Biochemist: This target has a tryptophan on a strand, with an alanine and a histidine right after it, and our nanobody lays a proline from its third binding loop, CDR3, against that ring. I want to learn what the surrounding surface asks of a binder. The target is the C-terminal domain of a microcin J25-processing protein, McjB, from Pseudomonas.

Target: MLDISAVILKSKLGRTRKDAQVDTCSVFAAALYDFLIDRGIPTKMVTAVKKGLGAWAHAVVEVDGRYFDSLGEFSISTYRDRARIHPSVNIDVSYVPDTRADCFEEEFIEMYNFYLRMLNKAVA

Starting nanobody: EVQLVESGGGLVQPGGSLRLSCAASGRILSSYVFGWFRQAPGKGRELVASIVWFNGITYYPDSVEGRFTISRDNAKRMVYLQMNSLRAEDTAVYYCAAKRASPYSDEYDYWGQGTQVTVSS

Computed backbone of the complex, before any changes:
Amino acid sequence: MLDISAVILKSKLGRTRKDAQVDTCSVFAAALYDFLIDRGIPTKMVTAVKKGLGAWAHAVVEVDGRYFDSLGEFSISTYRDRARIHPSVNIDVSYVPDTRADCFEEEFIEMYNFYLRMLNKAVA
Amino acid sequence: EVQLVESGGGLVQPGGSLRLSCAASGRILSSYVFGWFRQAPGKGRELVASIVWFNGITYYPDSVEGRFTISRDNAKRMVYLQMNSLRAEDTAVYYCAAKRASPYSDEYDYWGQGTQVTVSS
Repeated sequence: MLDISAVILKSKLGRTRKDAQVDTCSVFAAALYDFLIDRGIPTKMVTAVKKGLGAWAHAVVEVDGRYFDSLGEFSISTYRDRARIHPSVNIDVSYVPDTRADCFEEEFIEMYNFYLRMLNKAVA
Repeated sequence: EVQLVESGGGLVQPGGSLRLSCAASGRILSSYVFGWFRQAPGKGRELVASIVWFNGITYYPDSVEGRFTISRDNAKRMVYLQMNSLRAEDTAVYYCAAKRASPYSDEYDYWGQGTQVTVSS
């Protein structure tokens, strides 16, 4: 059984390459999607969305009801911790289905190839 | 870094329409949420529309829902605000703004200089 979080962490893309978390999260998500599909793992593209003032959107992949980004497993709990959100604050996050084609522009192909290469290397 | 330049403000009668434009320059627009804010004299800035660049997801507060539409044009690197059924209370300086889409960045960090919209008979 592939440990998706362990592979992501071994790739170091989220920890040492902040771009995969902030600027190119959709490119990382596309690479992770393709990496998992190539290994026969049913995977979906998903956007985690918080609407309103301070809105954000974060591209992730979903596998069997679990969500993953460049820092490993993503959840409301991990988001609250990473964003230092006080436990009493109610946050309204939803998951919106996406498609592979909607996740990045072609100008990011080199970055995509780099992310995919590092994921492949992490399982070797 | 993102640079933002607004245009399209002006004087319009109640019930009229106006389209604001925001030219966005910078690398990796797909990593940003774009918003239109307005600020009336003596009031704070108020978000009136937002759009996630990479997938087009939009948000509107109740005060403008059904009247304002935000959109973007990938090829022209433009964000638009179509304002219909304008009212006197829509009078404000309108700002285009951008924040990183990341869940770990709470604030709009990039702002245009603003464009005045005046709704008056």

Numbering runs sequentially along each chain. What holds the two together at the outset?

Structural biologist: The tryptophan is target Trp56, and binder Pro103 packs on it, along with target His58 and Tyr79. Beside it, binder Tyr104 reaches target Arg82, Arg100 forms a salt bridge with target Asp23, and Ala101 pairs backbone to backbone with target Ala57. CDR2 covers the strands around target Thr47 and Val49 and the loop at Lys51 and Gly52. Bear in mind that the structures and the binding effects are all computed, and no experiment has tested them.

Biochemist: Start with CDR2, then. The first step is Tyr59→His. Tyr59 packs on target Lys51 and Gly52. What does the smaller ring do?

Structural biologist: The mutation is predicted to be neutral, so the starting design remains the reference. His59 keeps Gly52 but loses Lys51. Histidine is still aromatic, which may be why so little changes.

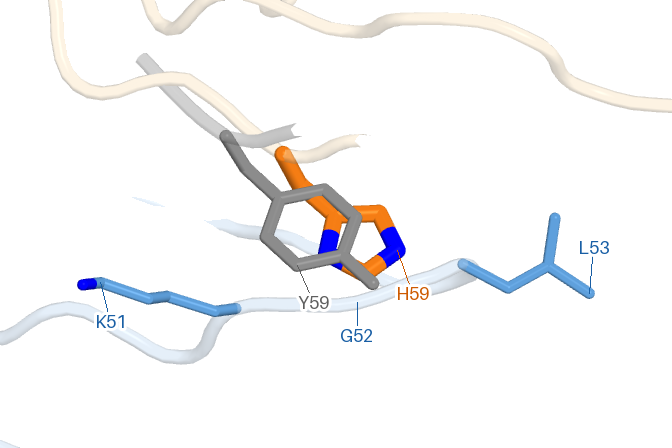
Tyr59→His beside target Lys51, Gly52 and Leu53, with the old side chain in gray, the new one in orange and the target in blue. Only one of the repeated predictions is pictured each time, with dashes for its possible hydrogen bonds; the discussion ignores those that don't recur across predictions.

Biochemist: The next step is in CDR3: Arg100→Tyr. That removes the arginine that forms the salt bridge with target Asp23. How does it fare?

Structural biologist: It is a better predicted binder and becomes the reference. Tyr100 packs on target Val22 and Asp23, and the modelled pose shifts, so other contacts move too. A plausible reason is that an aromatic ring can use nonpolar Val22, which the arginine did not touch.

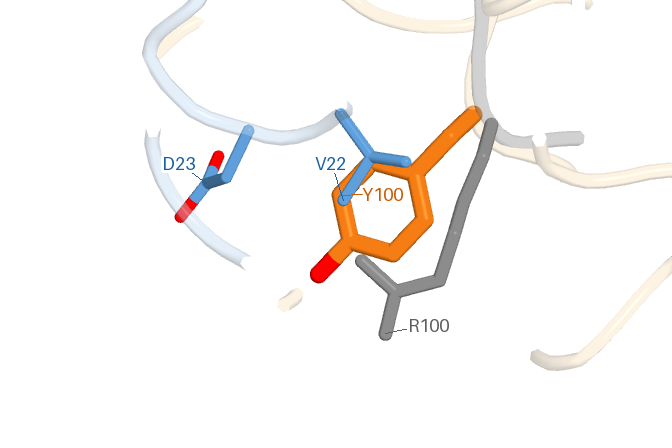
Arg100→Tyr beside target Val22 and Asp23.

Biochemist: Now a pair, Tyr59→Asn + Ala101→Asn. In the new reference, Tyr59 packs on target Gly52 and Leu53, while Ala101 packs on target Trp56 and keeps its backbone pairing with Ala57.

Structural biologist: Together they are predicted to be neutral, and the reference stays. Asn59 only grazes Lys51 and Gly52, whereas the Asn101 side chain hydrogen-bonds to the backbone of Ala57. A loss at one position may be hiding a gain at the other, but this step can't separate them.

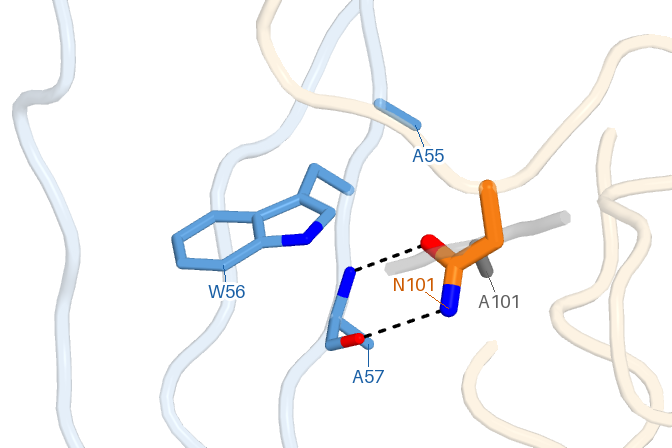
Ala101→Asn beside target Ala55, Trp56 and Ala57.

Biochemist: Another CDR2 pair: Val52→Ile + Phe54→Asp. Val52 makes only slight contact with target Ala55 and Ala57. Phe54 packs on target Thr47, Ala57 and Arg100.

Structural biologist: The pair scores above the reference and replaces it. Ile52 now packs on Ala55, and Asp54 forms a salt bridge with target Arg100. Opposite charges offer a likely reason, but the two mutations came together, so neither can claim the predicted gain.

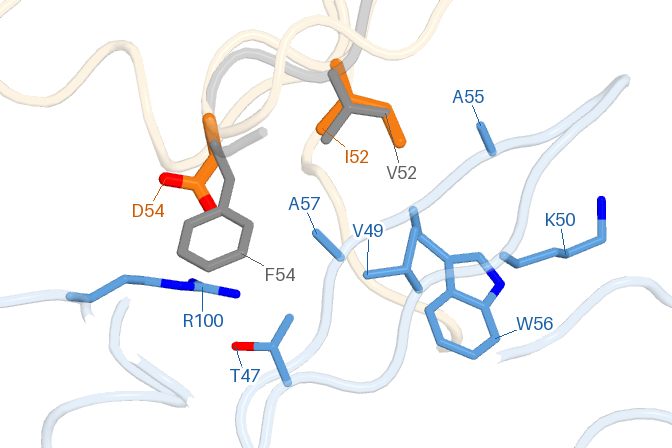
Phe54→Asp and Val52→Ile beside target Thr47, Val49, Lys50, Ala55, Trp56, Ala57 and Arg100.

Biochemist: Back to CDR3 for Ser102→Val. The serine side chain hydrogen-bonds to the backbone of target Gln21, and the residue packs on target Val22.

Structural biologist: This mutation is predicted to destabilize the complex strongly, so the reference holds. Val102 still packs on Val22, but the bond to Gln21 is gone, as is the neighboring backbone pairing between Ala101 and target Ala57. Valine's side chain can't hydrogen-bond, which probably accounts for part of the drop.

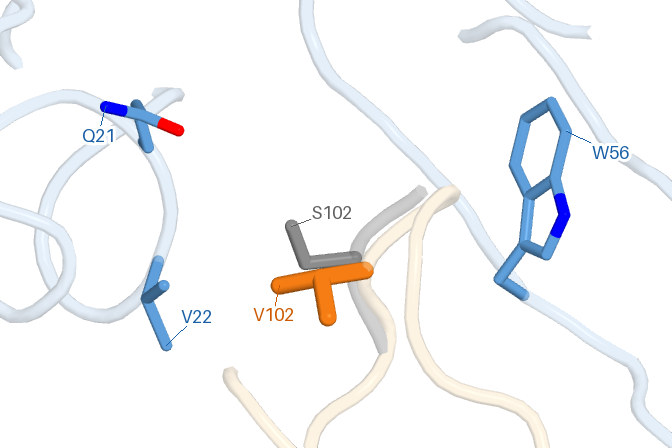
Ser102→Val beside target Gln21, Val22 and Trp56.

Biochemist: Next, Ser30→Arg + Asn55→Leu. Ser30, in CDR1, hydrogen-bonds to target Asp102. Asn55, in CDR2, just brushes target Val49.

Structural biologist: There is no clear predicted effect, and the reference is unchanged. Arg30 settles on no steady partner, while Leu55 packs on Val49. One contact lost and one gained may roughly cancel, though the pair hides each one's share.

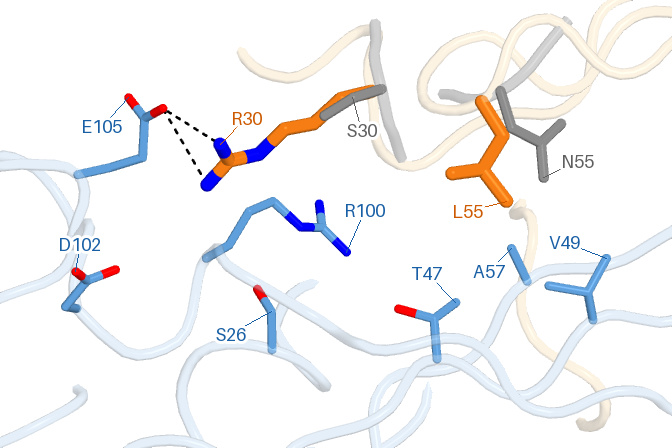
Ser30→Arg and Asn55→Leu beside target Ser26, Thr47, Val49, Ala57, Arg100, Asp102 and Glu105.

Biochemist: This step goes to the tryptophan itself: Ala101→Glu + Pro103→Ser. Ala101 packs on target Trp56 and pairs with the Ala57 backbone. Pro103 packs on target Trp56, His58, Phe74 and Tyr79.

Structural biologist: Again the prediction is neutral, with no change of reference. Glu101 keeps the backbone pairing and adds a salt bridge with target Arg100, but Ser103 has only light contact with Val22 and Trp56. The new charge pairing may offset the lost nonpolar packing. The pose also shifts, so that stays tentative.

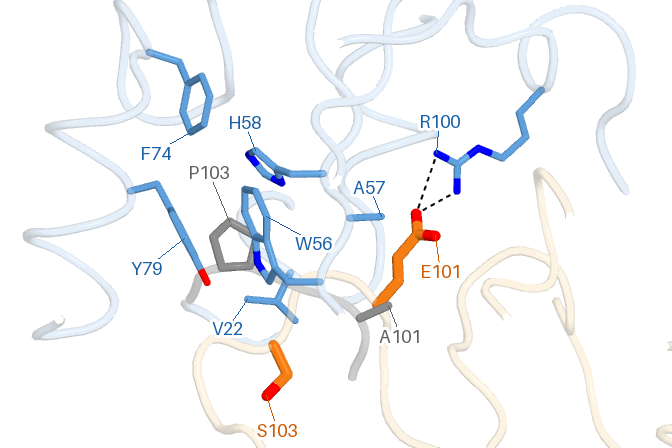
Ala101→Glu and Pro103→Ser beside target Val22, Trp56, Ala57, His58, Phe74, Tyr79 and Arg100.

Biochemist: Position 59 again, now Tyr59→Leu. In this reference the tyrosine packs on target Gly52 and Leu53.

Structural biologist: It is a far poorer predicted binder, and the reference stands. Leu59 keeps Leu53 but gives up Gly52. Further off, Ser30 loses target Asp102 and Lys99 loses its bond to the backbone of Ala55. Those losses fit the direction of the result, but the contacts don't explain why it is so large.

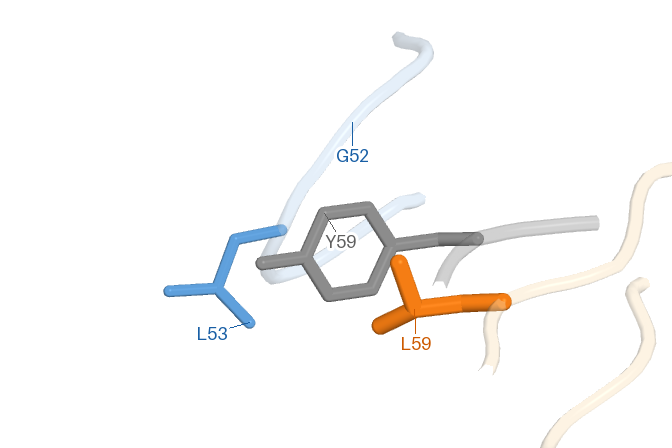
Tyr59→Leu beside target Gly52 and Leu53.

Biochemist: Then Tyr104→Phe, which removes a single hydroxyl. Tyr104 packs on target Gln21, His58, Asp69, Leu71 and Arg82, and hydrogen-bonds to Asp69.

Structural biologist: The predicted effect is strongly negative, so nothing carries forward. Phe104 packs on Phe74, Tyr79 and Arg82 instead, without the bond to Asp69. Phenylalanine has no hydroxyl to make it, a likely contributor among these polar neighbors.

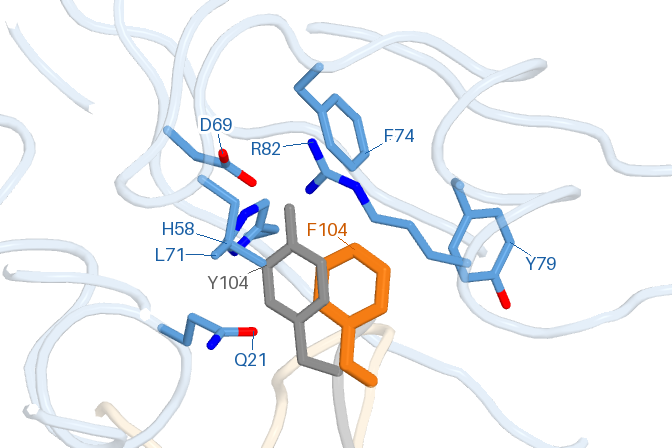
Tyr104→Phe beside target Gln21, His58, Asp69, Leu71, Phe74, Tyr79 and Arg82.

Biochemist: In CDR1, Ile28→Phe. Ile28 packs on target Phe108.

Structural biologist: It is predicted to be neutral, and the reference remains. Phe28 packs on the same Phe108, though Ser30 loses its bond to target Asp102. One nonpolar side chain has replaced another, which may be why little changes.

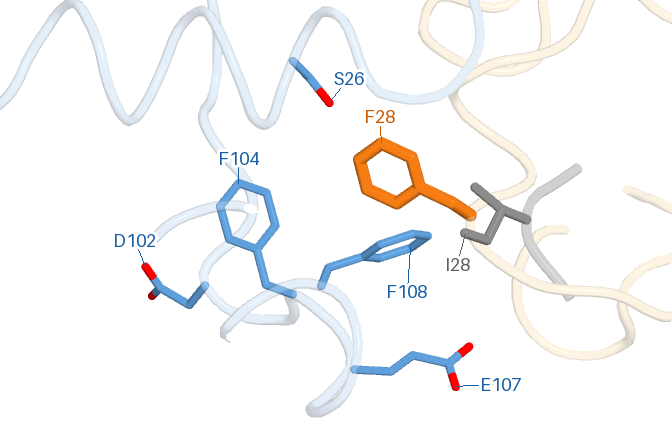
Ile28→Phe beside target Ser26, Asp102, Phe104, Glu107 and Phe108.

Biochemist: Now trim the residue installed earlier: Tyr100→Ala. Tyr100 packs on target Val22 and Asp23.

Structural biologist: It scores below the reference, which is kept. Ala100 has only a slight touch on Asp23, and the pose shifts, bringing binder Leu29 onto Asp23, Asp102 and Phe108. Alanine is probably too small to replace the ring's packing.

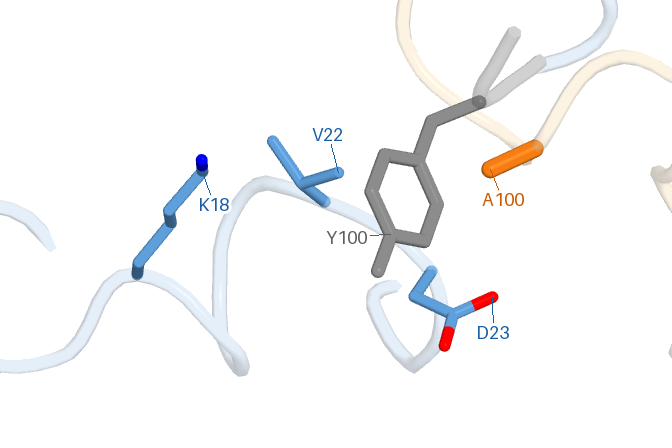
Tyr100→Ala beside target Lys18, Val22 and Asp23.

Biochemist: Ala101→Asn returns, this time alone. Ala101 packs on target Trp56 and pairs with the Ala57 backbone.

Structural biologist: Here the mutation is predicted to be beneficial, and it becomes the reference. The Asn101 side chain hydrogen-bonds to the backbone of Ala57. As the pose shifts, binder Val33 packs on target Ala55, and Phe37 and Leu47 pack on Leu53. The polar amide suits an exposed backbone partner, though the shift may contribute as well.

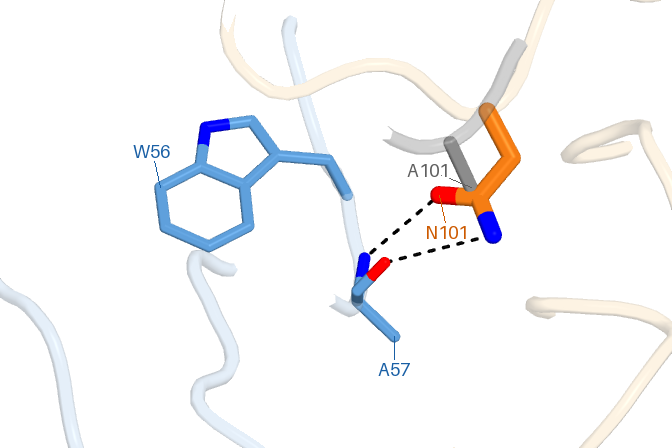
Ala101→Asn beside target Trp56 and Ala57.

Biochemist: What about Tyr108→Phe, near the end of CDR3? Tyr108 packs on target Leu53.

Structural biologist: It is a poorer predicted binder, so the reference is retained. Phe108 packs on Leu53 just as the tyrosine did. Only the hydroxyl is gone, and it had no listed bond to the target, so the contacts leave this result unexplained.

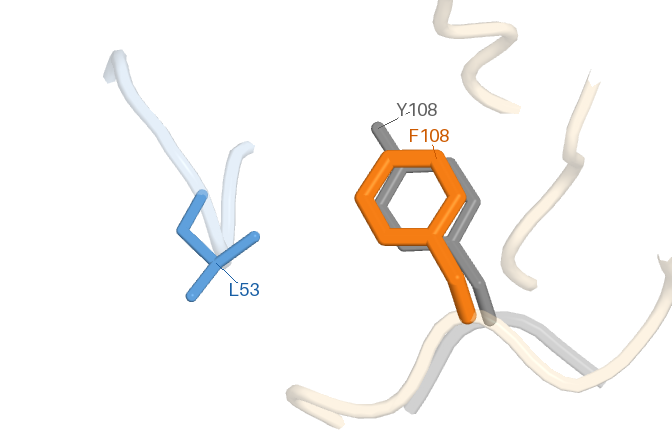
Tyr108→Phe beside target Leu53.

Biochemist: A bulkier pair: Val33→Phe + Pro103→Trp. Val33 packs on target Ala55. Pro103 packs on target Trp56, His58 and Tyr79, and its backbone hydrogen-bonds to Tyr79.

Structural biologist: The pair is predicted to be strongly deleterious and is dropped. Neither new side chain settles into a position the model trusts, so there are no contacts to read. Both are much larger than what they replace, and crowding is a reasonable guess, but the blame can't be divided.

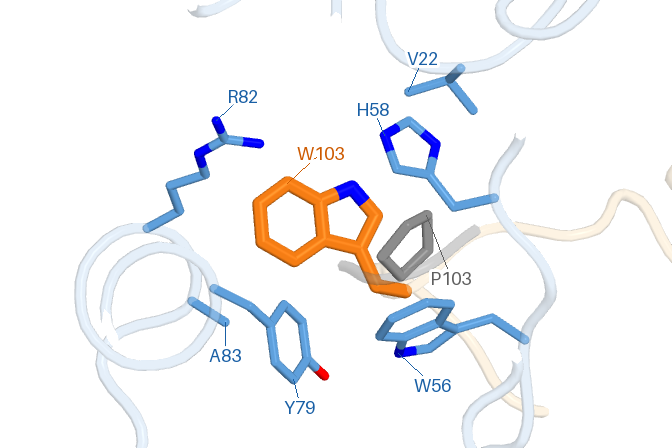
Pro103→Trp beside target Val22, Trp56, His58, Tyr79, Arg82 and Ala83.

Biochemist: Next, Tyr59→Ser + Tyr108→Met. Tyr59 packs on target Lys51 and Gly52, and Tyr108 on target Leu53.

Structural biologist: The complex is predicted to be much less stable, and the reference doesn't move. Ser59 hydrogen-bonds to the backbone of Gly52, but Met108 holds no steady contact. Losing two aromatic rings at once probably costs more packing than one hydrogen bond returns.

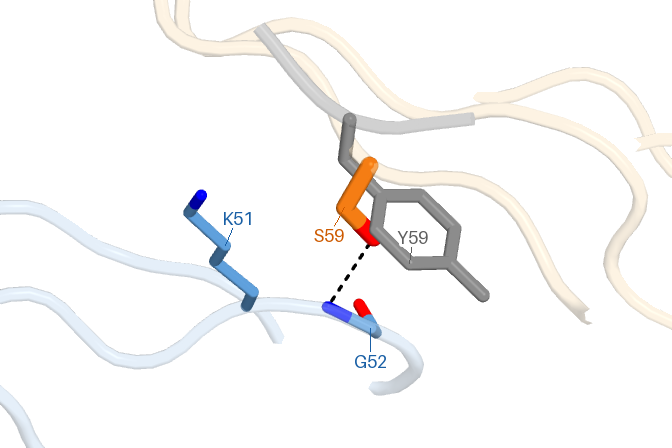
Tyr59→Ser beside target Lys51 and Gly52.

Biochemist: Tyr59→His was neutral in the starting design. Does it behave the same in this reference, where Tyr59 again packs on target Lys51 and Gly52?

Structural biologist: No, it now scores far below the reference, which stays. His59 keeps Gly52 and loses Lys51, exactly as before, so the local contacts don't explain the difference. What differs lies elsewhere: Val33 loses Ala55, Phe37 loses Leu53, and Tyr100 loses a hydrogen bond to Asp23. The predicted cost of a mutation can depend on the design around it.

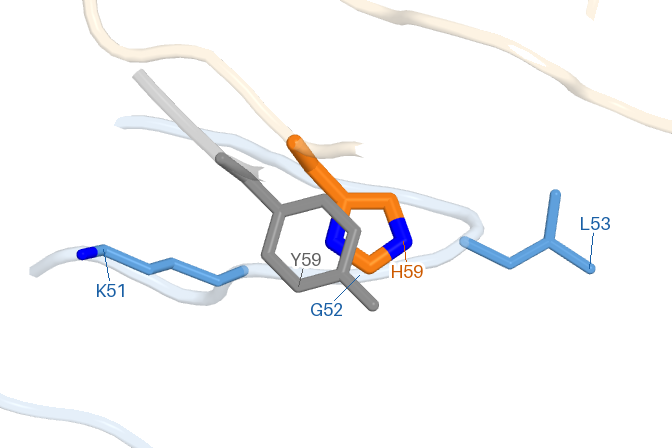
Tyr59→His, in the later reference, beside target Lys51, Gly52 and Leu53.

Biochemist: And Ile52→Tyr + Tyr59→Gln? Ile52 packs on target Trp56 and Ala57, and Tyr59 on target Lys51 and Gly52.

Structural biologist: The predicted effect is strongly negative, and the reference is kept. The model can't place either new side chain reliably, so the contacts offer no explanation, and the pair doesn't show which mutation matters more.

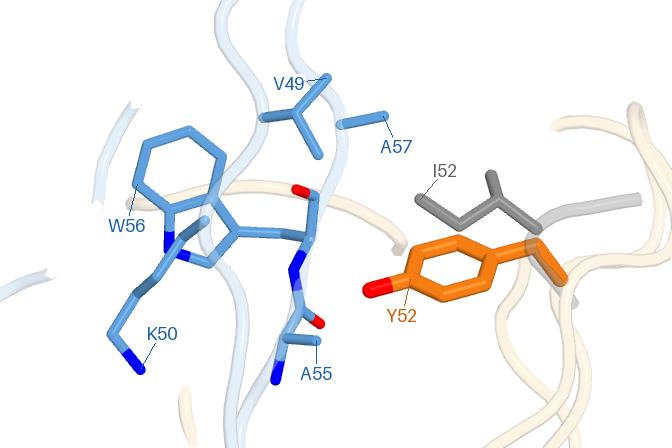
Ile52→Tyr beside target Val49, Lys50, Ala55, Trp56 and Ala57.

Biochemist: So which design stands at the end?

Structural biologist: The one carrying Val52→Ile, Phe54→Asp, Arg100→Tyr and Ala101→Asn, which is a far better predicted binder than the start.

Final nanobody: EVQLVESGGGLVQPGGSLRLSCAASGRILSSYVFGWFRQAPGKGRELVASIIWDNGITYYPDSVEGRFTISRDNAKRMVYLQMNSLRAEDTAVYYCAAKYNSPYSDEYDYWGQGTQVTVSS

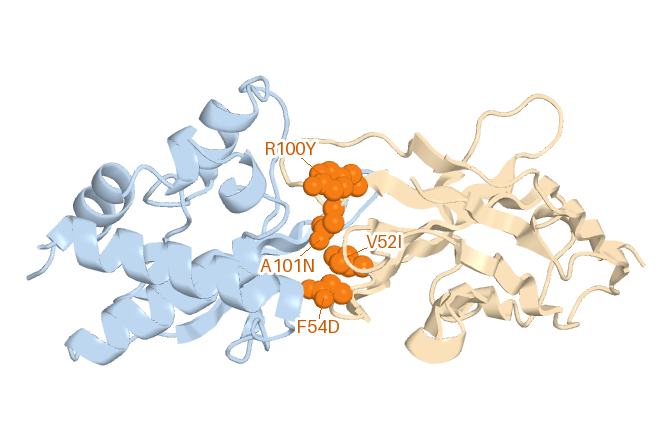
The whole final complex, with the target in pale blue, the binder in pale orange and the side chains that differ from the start as orange spheres.

Biochemist: What, then, does this target want from a binder?

Structural biologist: The predictions favor a CDR3 that mixes aromatic and polar side chains. Position 100 favors tyrosine over arginine or alanine, against target Val22 and Asp23. Position 101 favors asparagine, bonding to the Ala57 backbone. Serine at 102 and tyrosine at 104 are worth keeping, since losing a hydroxyl at either is predicted to cost a great deal. At 108, tyrosine is favored over phenylalanine, for reasons the contacts don't show.

Biochemist: And around the tryptophan and in CDR2?

Structural biologist: Proline at 103 fits beside Trp56. Serine there was neutral alongside Glu101, and tryptophan fared badly alongside Phe33, so neither is a clean test. In CDR2, Ile52 with Asp54 is favored as a pair, but the salt bridge to target Arg100 isn't among the final design's confident contacts, so I wouldn't lean on it. Tyrosine at 59 is the safest choice: no replacement is predicted to improve on it, and several came with large losses, though some of those were paired. What the predictions advise against is removing hydroxyls at 102 and 104, shrinking the ring at 100, and assuming a swap that is neutral in one design will stay neutral in the next.